# Designing a nanobody against a BrnT family toxin

This site on a bacterial BrnT family toxin poses a problem of mixed chemistry. Greasy phenylalanine rings sit beside acidic side chains and asparagine-rich loops, so a binder must cover a hydrophobic surface without stranding the polar groups around it. All structures and binding effects described here are computed, not measured.

Target sequence: MEIFEGIDGFQWDVSNIEKNHLKHDVLSSECEEIFFNNPLLVFEDIKHSHHEARYYVLGKTNNNRSLFVVFAVRNKLIRVISARDMSKKERSIYETEAKKNTDV

Starting nanobody, 118 residues: QVQLVESGGGLVQAGGSLRLSCAASGSTSSINNMGWYRQAPGKQRDFLAVIKRIGLKSYADSVKGRFTISRDNAKNTAYLQMNSLKVEDTAVYYCAASGRGNGIPDYWGQGTQVTVSS

Modelled complex:
């Protein structure tokens, strides 16, 4: 199922723009890029979905940087909650699942 | 195969507006992402905007608030509305498209010149 159906873009404000840049050296542009590159692995973040549905994604930027991004959808916009580089375990999951989704 | 043809370029004064169009033909059902790039003389090609078939959009920071990407899936056409143009926006503008969206577009148009005079 395409969870991005009906979603127009991204929501950024002061609190989430600088948080990810200062803490993990991830730009808002890098966060947006992964949503336009394949493969993109999307998971529901059940542990943090008590008040609103949260998701995490494993994806690649245009320069092949491997990111882990947590987001929610608000008012038809993606709001990035946190973003960082993938851990070693997350990269392994990503590579394994990416091979399963490769077309013939 | 897919072919992309840009139109709408030209000469405009700073502060003015232009609307670019990109018509796709051929195997267009395979296109997921359509986007716009530009290249000024002596510079690398810069990303401007991208839009998914389902409508999700993203913009380069340098054009947010001034440029708007849209698409008409029935016409296989993407648009770039450029407002508040600056001399620095002078460049050849390229339409791009991809089916898999891997950061490198699969198809490119031939480009259309946009010249912004002060």
């Amino acid at each position: 199922m395409e969870i991005f159906e009906g979603i127009d873009g991204f929501q950024w404000d002061v609190s989430n723009i600088e948080k990810n840049h200062l803490k993990h050296d991830v730009l808002s542009s890098e966060c947006e890029e992964i949503f336009f590159n394949n493969p993109l692995l999307v998971f529901e973040d059940i542990k943090h979905s008590h008040h609103e549905a949260r998701y995490y994604v494993l994806g690649k930027t245009n320069n092949n940087r491997s990111l882990f991004v947590v987001f929610a959808v608000r008012n038809k916009l993606i709001r990035v909650i946190s973003a960082r580089d993938m851990s070693k375990k997350e990269r392994s999951i990503y590579e394994t699942e990416a091979k399963k989704n490769t077309d013939v | 195969q897919v072919q992309l043809v840009e139109s709408g370029g030209g000469l405009v004064q700073a502060g003015g507006s232009l609307r670019l169009s990109c018509a796709a033909s051929g195997s267009t059902s395979s296109i997921n992402n359509m986007g716009w790039y530009r290249q000024a003389p002596g510079k690398q090609r810069d990303f401007l905007a991208v839009i998914k078939r389902i409508g999700l959009k993203s913009y380069a920071d340098s054009v947010k608030g001034r440029f708007t990407i849209s698409r008409d899936n029935a016409k296989n056409t993407a648009y770039l509305q450029m407002n508040s143009l600056k001399v620095e926006d002078t460049a050849v503008y390229y339409c791009a498209a991809s089916g898999r969206g891997n950061g490198i577009p699969d198809y490119w148009g031939q480009g259309t010149q946009v010249t912004v005079s002060s």

Residues are numbered sequentially along each chain, without an antibody numbering scheme. In the starting model, the binder's CDR2 loop lies against target Phe4, Phe10, Phe35 and Phe36, while CDR3 hydrogen-bonds to target Asn37 and Asn38. Each step introduces mutations into the baseline, the best binder so far.

## The CDR3 edge and the hydrophobic patch

What happens when two binder glycines gain side chains in Gly55Leu + Gly101Tyr?

The variant outperforms the starting design in silico and becomes the baseline. Gly101 makes a backbone hydrogen bond with target Asn38, whereas Tyr101 rests against target Asn37 and Asn62 and bonds to the latter's backbone. Leu55, like the glycine before it, only grazes target Ile7 and Asp8. The tyrosine's added surface may explain the gain, but neither mutation is tested alone, and nearby backbone bonds also rearrange.

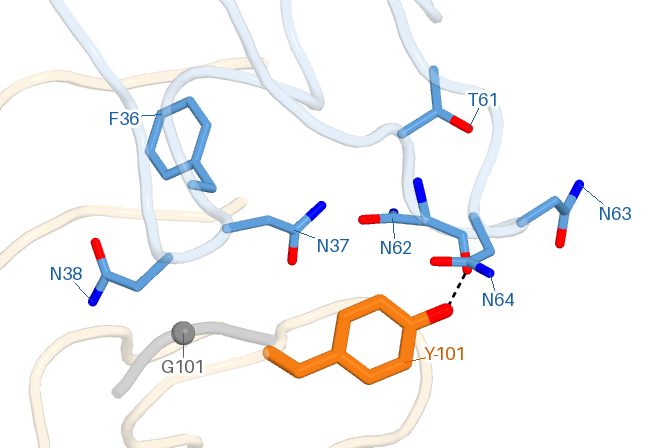
Gly101Tyr beside target Asn37, Asn38 and Asn62, with the old side chain gray, the new one orange and target residues blue. Only one of the repeated predictions is pictured each time, with dashes for its possible hydrogen bonds; the text counts only contacts that most of the models share.

How does Val50Ile + Leu56Phe + Arg100Lys fare?

It underperforms in silico by a wide margin, with no reliable binding pose. In the baseline, Val50 touches target Phe36, Arg100 meets target Asn38, and Leu56 nestles among target Ile7, Gly9, Phe10, Phe36 and Ile78. Enlarging two side chains beside the same ring may crowd the patch.

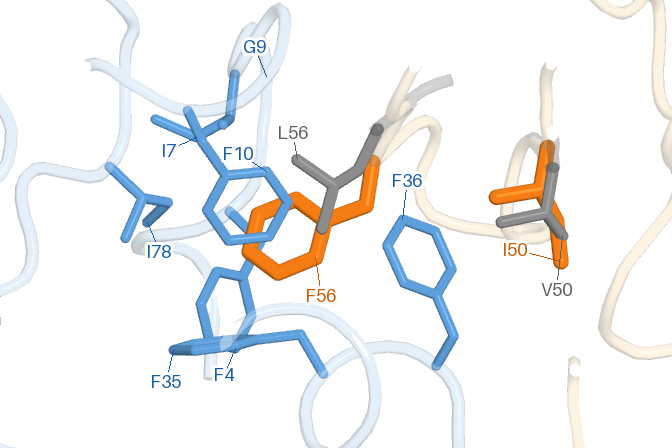
Leu56Phe and Val50Ile near target Phe10, Phe35, Phe36 and Ile78.

And Leu55Gly + Leu56Gly + Tyr101Leu?

This step also falls far short of the baseline in silico and yields no dependable pose. Position 55 has little contact to lose, but glycine at 56 removes the side chain covering the hydrophobic patch. Leucine at 101 also lacks tyrosine's hydroxyl for bonding to target Asn62. The missing Leu56 is a plausible main cause.

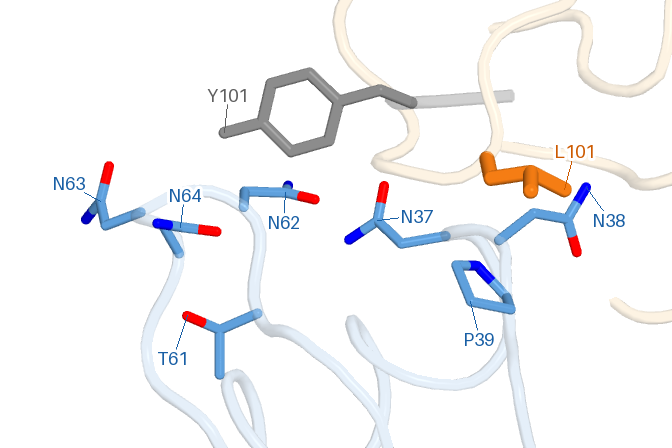
Tyr101Leu laid onto the earlier design's pose, near target Asn37, Asn38 and Asn62.

## The target's N-terminus and the polar rim

What does Lys52Arg + Arg53Lys + Ile54Glu do to CDR2?

It outperforms the baseline in silico, and all three mutations carry forward. Arg52 keeps lysine's hydrogen bond to the target Phe35 backbone and its contact with Phe36, and now reaches Phe4 too. Ile54 rests only on target Phe4, while Glu54 lies along Met1, Phe4 and Glu5 and bonds to the Met1 backbone. Position 53 makes no lasting contact either way. Both Arg52 and Glu54 offer a carbon stretch for packing and a polar tip for bonding, which may suit this mixed surface.

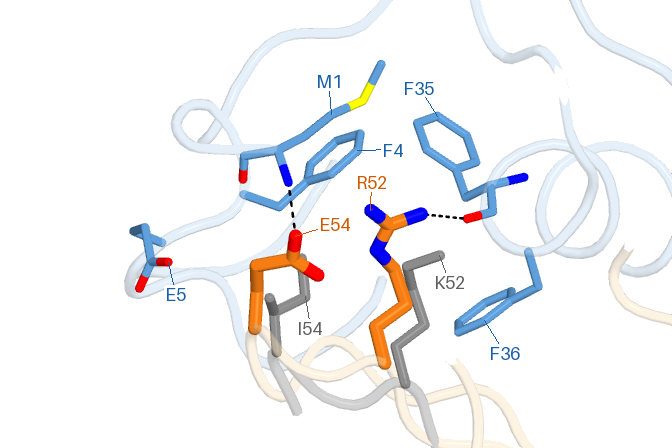
Ile54Glu and Lys52Arg with target Met1, Phe4, Glu5, Phe35 and Phe36.

Where does Ser58Gly + Arg100Leu + Gly103Ser lead?

The result heavily underperforms in silico. Ser58 hydrogen-bonds to target Glu32 and leans on Phe36, but glycine loses the bond and scarcely reaches the ring. Binder Lys57 also loses its backbone pairing with target Asp8. Leu100 gains a backbone bond to target Asn38, and Ser103 adds contacts with target Phe36 and Asn62, yet these apparently cannot offset the losses in CDR2.

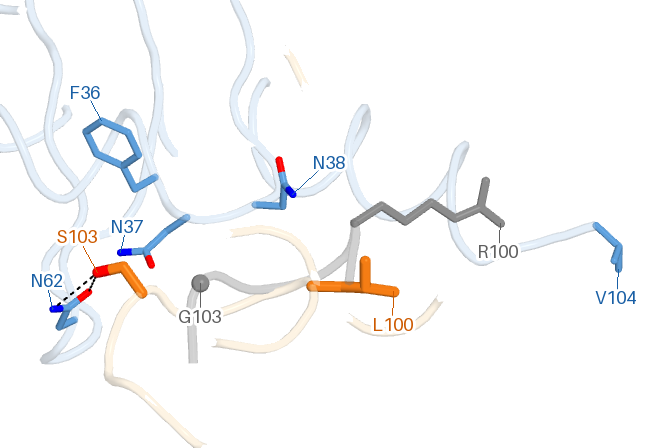
Gly103Ser and Arg100Leu near target Phe36, Asn37, Asn38 and Asn62.

What is the effect of Glu54Ser + Asn102Ile?

In silico, the pair underperforms markedly. Ser54 still touches target Phe4 but gives up Met1 and Glu5, probably because it is too short. Ile102 settles on target Phe36, which Asn102 only brushes, so extra hydrophobic contact does not guarantee a better design.

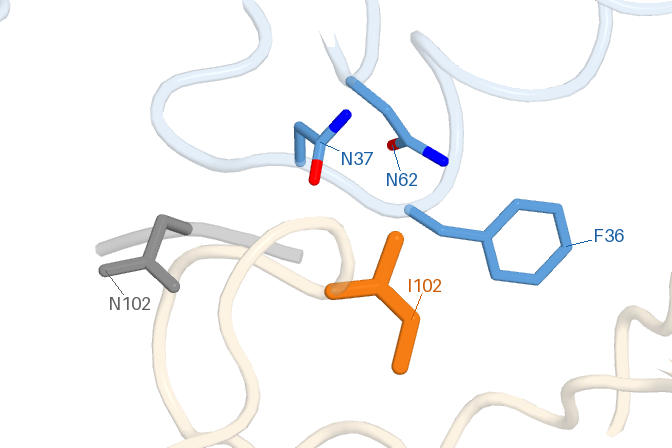
Asn102Ile near target Phe36, Asn37 and Asn62, with the old binder laid onto the new pose.

How do the aromatic mutations Glu54Tyr + Leu56Phe + Tyr101Phe compare?

They underperform badly in silico, leaving the pose uncertain. In this baseline Tyr101 only skims target Asn38, so its hydroxyl seems a small loss. The likelier trouble is that bulky rings replace both Glu54, with its bond to target Met1, and Leu56 in the hydrophobic patch.

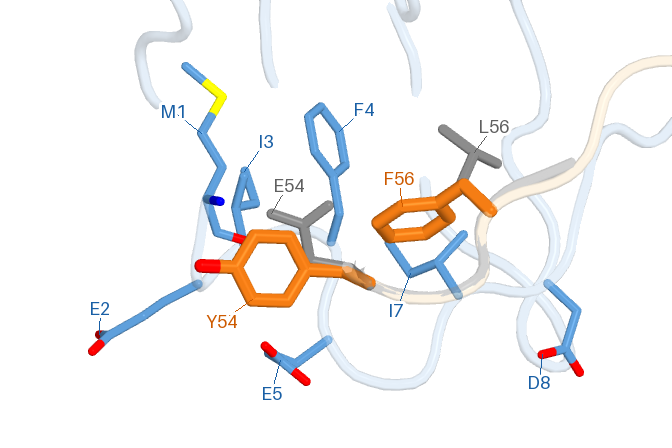
Leu56Phe and Glu54Tyr laid onto the earlier design's pose, near target Met1, Phe4, Glu5 and Ile7.

## The acidic helix and its neighbors

What comes of Ser58Arg + Ser98Tyr + Tyr101Gly?

This combination outperforms the baseline in silico and replaces it. Arg58 exchanges serine's hydrogen bond to target Glu32 for a salt bridge, and lies against target Phe10, Glu33 and Phe36. A long, positive side chain is a natural match for acids next to aromatic rings. Gly101 restores the backbone bond with target Asn38, while position 98 has no persistent target contact before or after. Arg58 and Gly101 could both contribute.

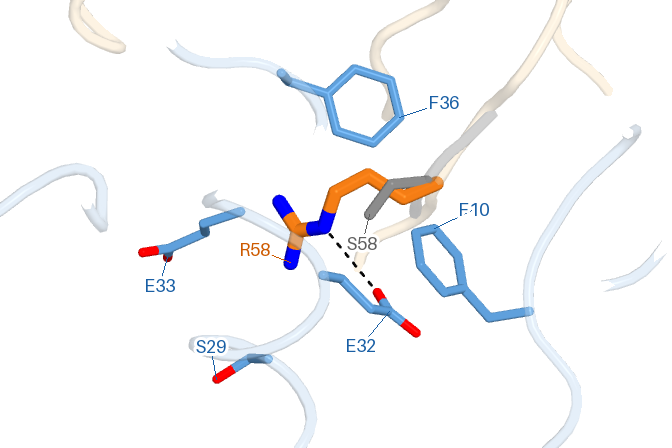
Ser58Arg with target Phe10, Glu32, Glu33 and Phe36.

What follows from Glu54Ile + Arg58Ala + Asn102Gly?

The design underperforms severely in silico, and no trustworthy pose emerges. Alanine cannot bridge to target Glu32, and the isoleucine side chain cannot bond to target Met1. Asn102 only brushes target Asn37 and Asn62, so the loss of two polar anchors is the more likely explanation.

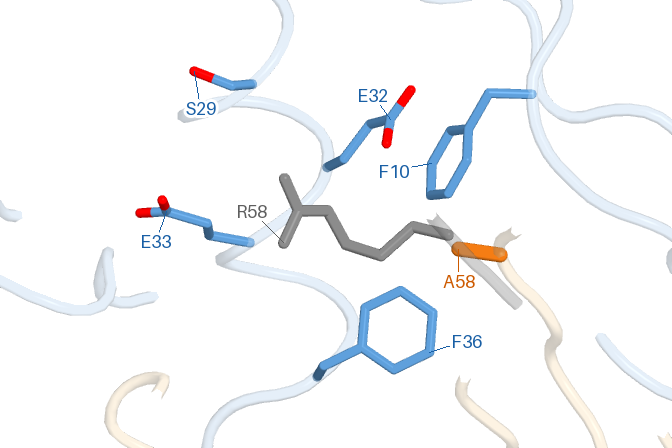
Arg58Ala near target Phe10, Glu32, Glu33 and Phe36.

How does the model respond to Asn33Arg + Arg52Tyr + Gly103Glu?

The variant greatly underperforms in silico and has no well-defined pose. In the baseline, binder Asn33 and Arg52 bond to the backbones of target Phe36 and Phe35 respectively, and the Gly103 backbone bonds to target Asn37. Such bonds need precise distances and angles, which these very different side chains may disturb.

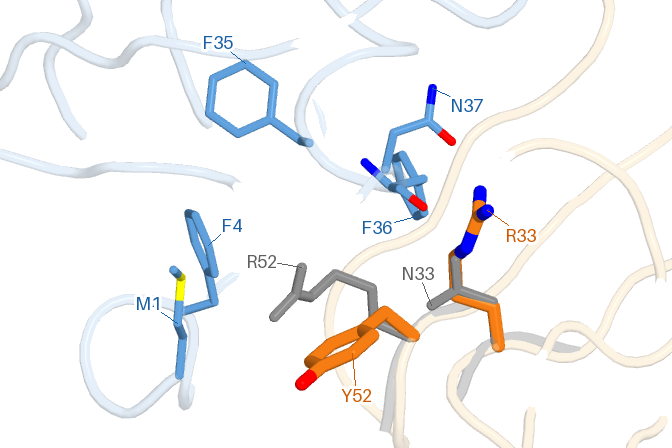
Arg52Tyr and Asn33Arg laid onto the earlier design's pose, near target Phe4, Phe35 and Phe36.

What about Leu56Phe + Arg58Lys + Gly103Thr?

It underperforms in silico, again by a large amount. Phe56 reaches target Phe4, Ile7 and Phe35 but leaves Gly9 and Phe10. Lys58 keeps the salt bridge to target Glu32 while losing Phe10 and Glu33. Thr103 touches target Asn62 in place of glycine's bond to Asn37. Binder Arg52 gains bonds to target Asn37 and Asn38, but Glu54 lets go of target Met1. The loop seems to sit differently, and keeping the salt bridge is not enough.

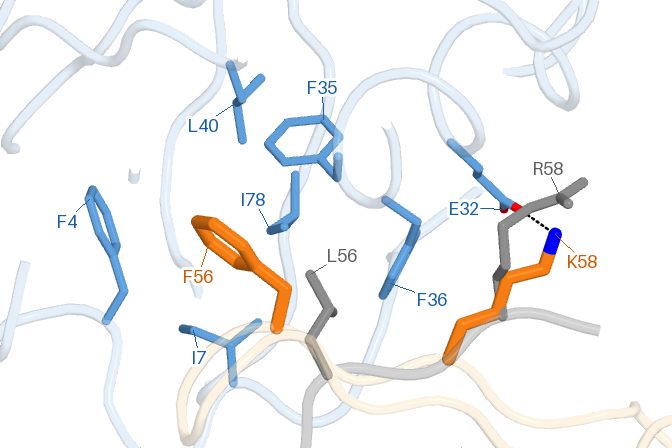
Leu56Phe and Arg58Lys with target Phe4, Glu32, Phe35, Phe36 and Ile78.

## Around the target's phenylalanines

What does Asn33Gln + Ile51Ala + Arg52His change?

It underperforms the baseline substantially in silico. Gln33 preserves the bond to the target Phe36 backbone, and Ala51 loses only a glancing contact with that residue. The shorter His52 stays on Phe36 but loses target Phe4 and the bond to Phe35. Binder Glu54 also stops packing against the target's N-terminus, suggesting that Arg52 or Ile51 helps position the loop.

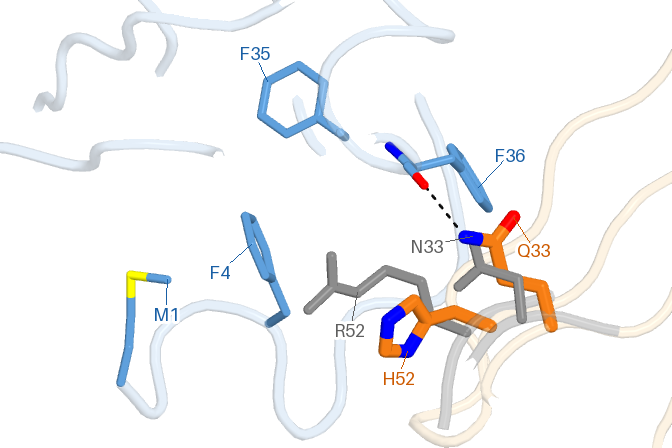
Arg52His and Asn33Gln near target Met1, Phe4, Phe35 and Phe36.

How does a pair of tyrosines, Glu54Tyr + Asn102Tyr, perform?

The pair strongly underperforms in silico. Tyr102 spreads over target Asn37, Asn38, Pro39 and Lys60, far more surface than asparagine covers. However, Tyr54 retains only target Phe4, and binder Gly101 loses its backbone bond with target Asn38. The broader packing apparently does not repay the lost hydrogen bonds.

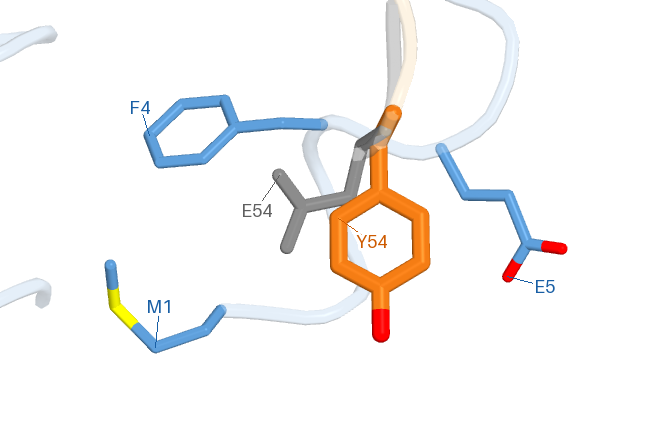
Glu54Tyr beside target Met1, Phe4 and Glu5.

What results from Asn33Phe + Arg58Met + Gly101Asp?

This step underperforms sharply in silico, without a credible pose. Methionine is long like arginine but has no charge to pair with target Glu32. Phe33 lacks the amide that bonds to the target Phe36 backbone, and Asp101 may constrain the glycine-rich loop where it meets target Asn38. Any of these could be responsible.

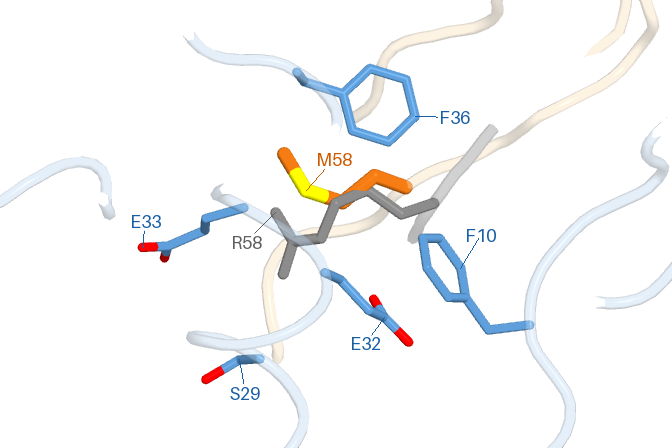
Arg58Met near target Phe10, Glu32, Glu33 and Phe36.

What happens with the hydrophobic set Arg52Leu + Glu54Met + Lys57Val?

It underperforms by a long way in silico, and its placement on the target is unresolved. Leu52 and Met54 lack the polar tips that bond to the backbones of target Phe35 and Met1. Lys57 pairs with target Asp8 through its backbone, which valine could in principle also do. Carbon alone seems a poor match for this edge of the site.

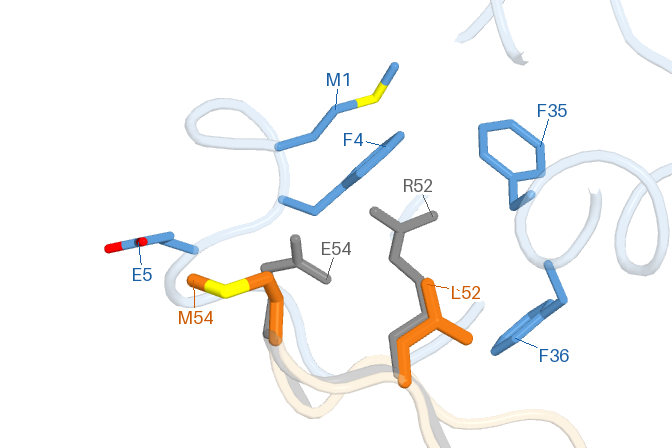
Glu54Met and Arg52Leu laid onto the earlier design's pose, near target Met1, Phe4, Glu5 and Phe35.

How does Leu55Phe + Leu56Ile + Gly101Pro turn out?

The variant underperforms considerably in silico. Phe55, like leucine, hardly meets target Ile7 and Asp8. Ile56 keeps target Phe10 and Phe36 but trades Gly9 and Ile78 for Phe4 and Ile7. Pro101 touches target Asn38 but loses the backbone bond, consistent with proline having no amide hydrogen. Binder Glu54 and Arg58 also shed some packing, so the cost may be spread across the interface.

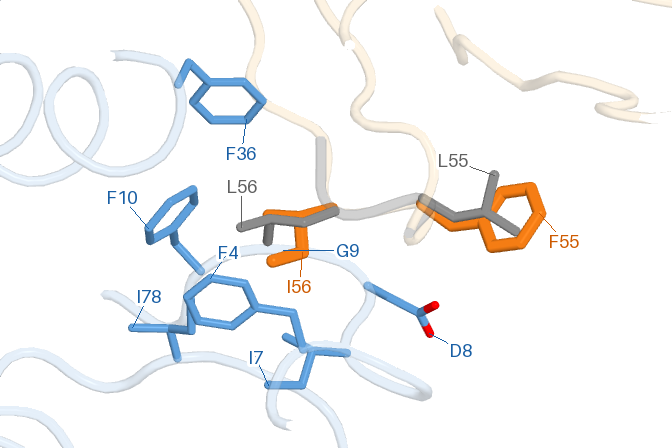
Leu56Ile and Leu55Phe near target Ile7, Asp8, Phe10, Phe36 and Ile78.

## What this target wants from a binder

The best design overall is the baseline established by Ser58Arg + Ser98Tyr + Tyr101Gly. It far outperforms the start in silico, and its interface is predicted with confidence. Its net mutations are Lys52Arg + Arg53Lys + Ile54Glu + Gly55Leu + Ser58Arg + Ser98Tyr.

Final sequence: QVQLVESGGGLVQAGGSLRLSCAASGSTSSINNMGWYRQAPGKQRDFLAVIRKELLKRYADSVKGRFTISRDNAKNTAYLQMNSLKVEDTAVYYCAAYGRGNGIPDYWGQGTQVTVSS

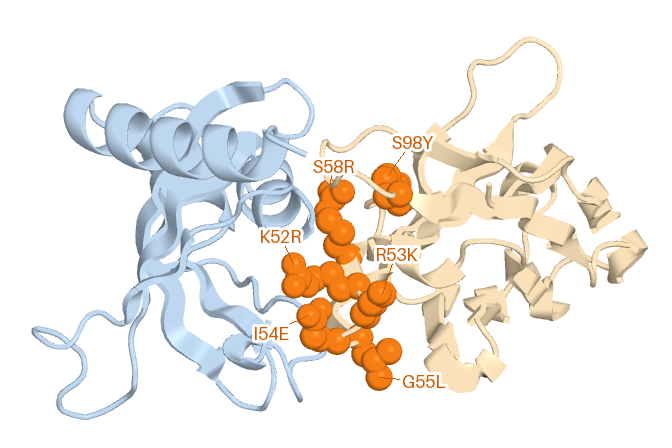
The whole final complex, with the target pale blue, the binder pale orange and side chains that differ from the start as orange spheres.

Every step combines mutations, so preferences at single positions are inferences. The predictions favor a compact hydrophobic center, with binder Val50 on target Phe36 and Leu56 against target Gly9, Phe10, Phe36 and Ile78. Around it they favor long side chains that both pack and bond: Arg52 to the target Phe35 backbone, Glu54 to the target Met1 backbone, and Arg58 to target Glu32.

They also favor preserving the bond from binder Asn33 to the target Phe36 backbone, and the backbone bonds from Lys57, Gly101 and Gly103 to target Asp8, Asn38 and Asn37 respectively. Binder positions 53, 55 and 98 make little or no contact, so the case for their new residues is weak.

The predictions argue against replacing Leu56 with phenylalanine, isoleucine or glycine, and against short, aromatic or purely hydrophobic replacements for Arg52, Glu54 and Arg58. They also discourage adding CDR3 contacts at the expense of these CDR2 anchors.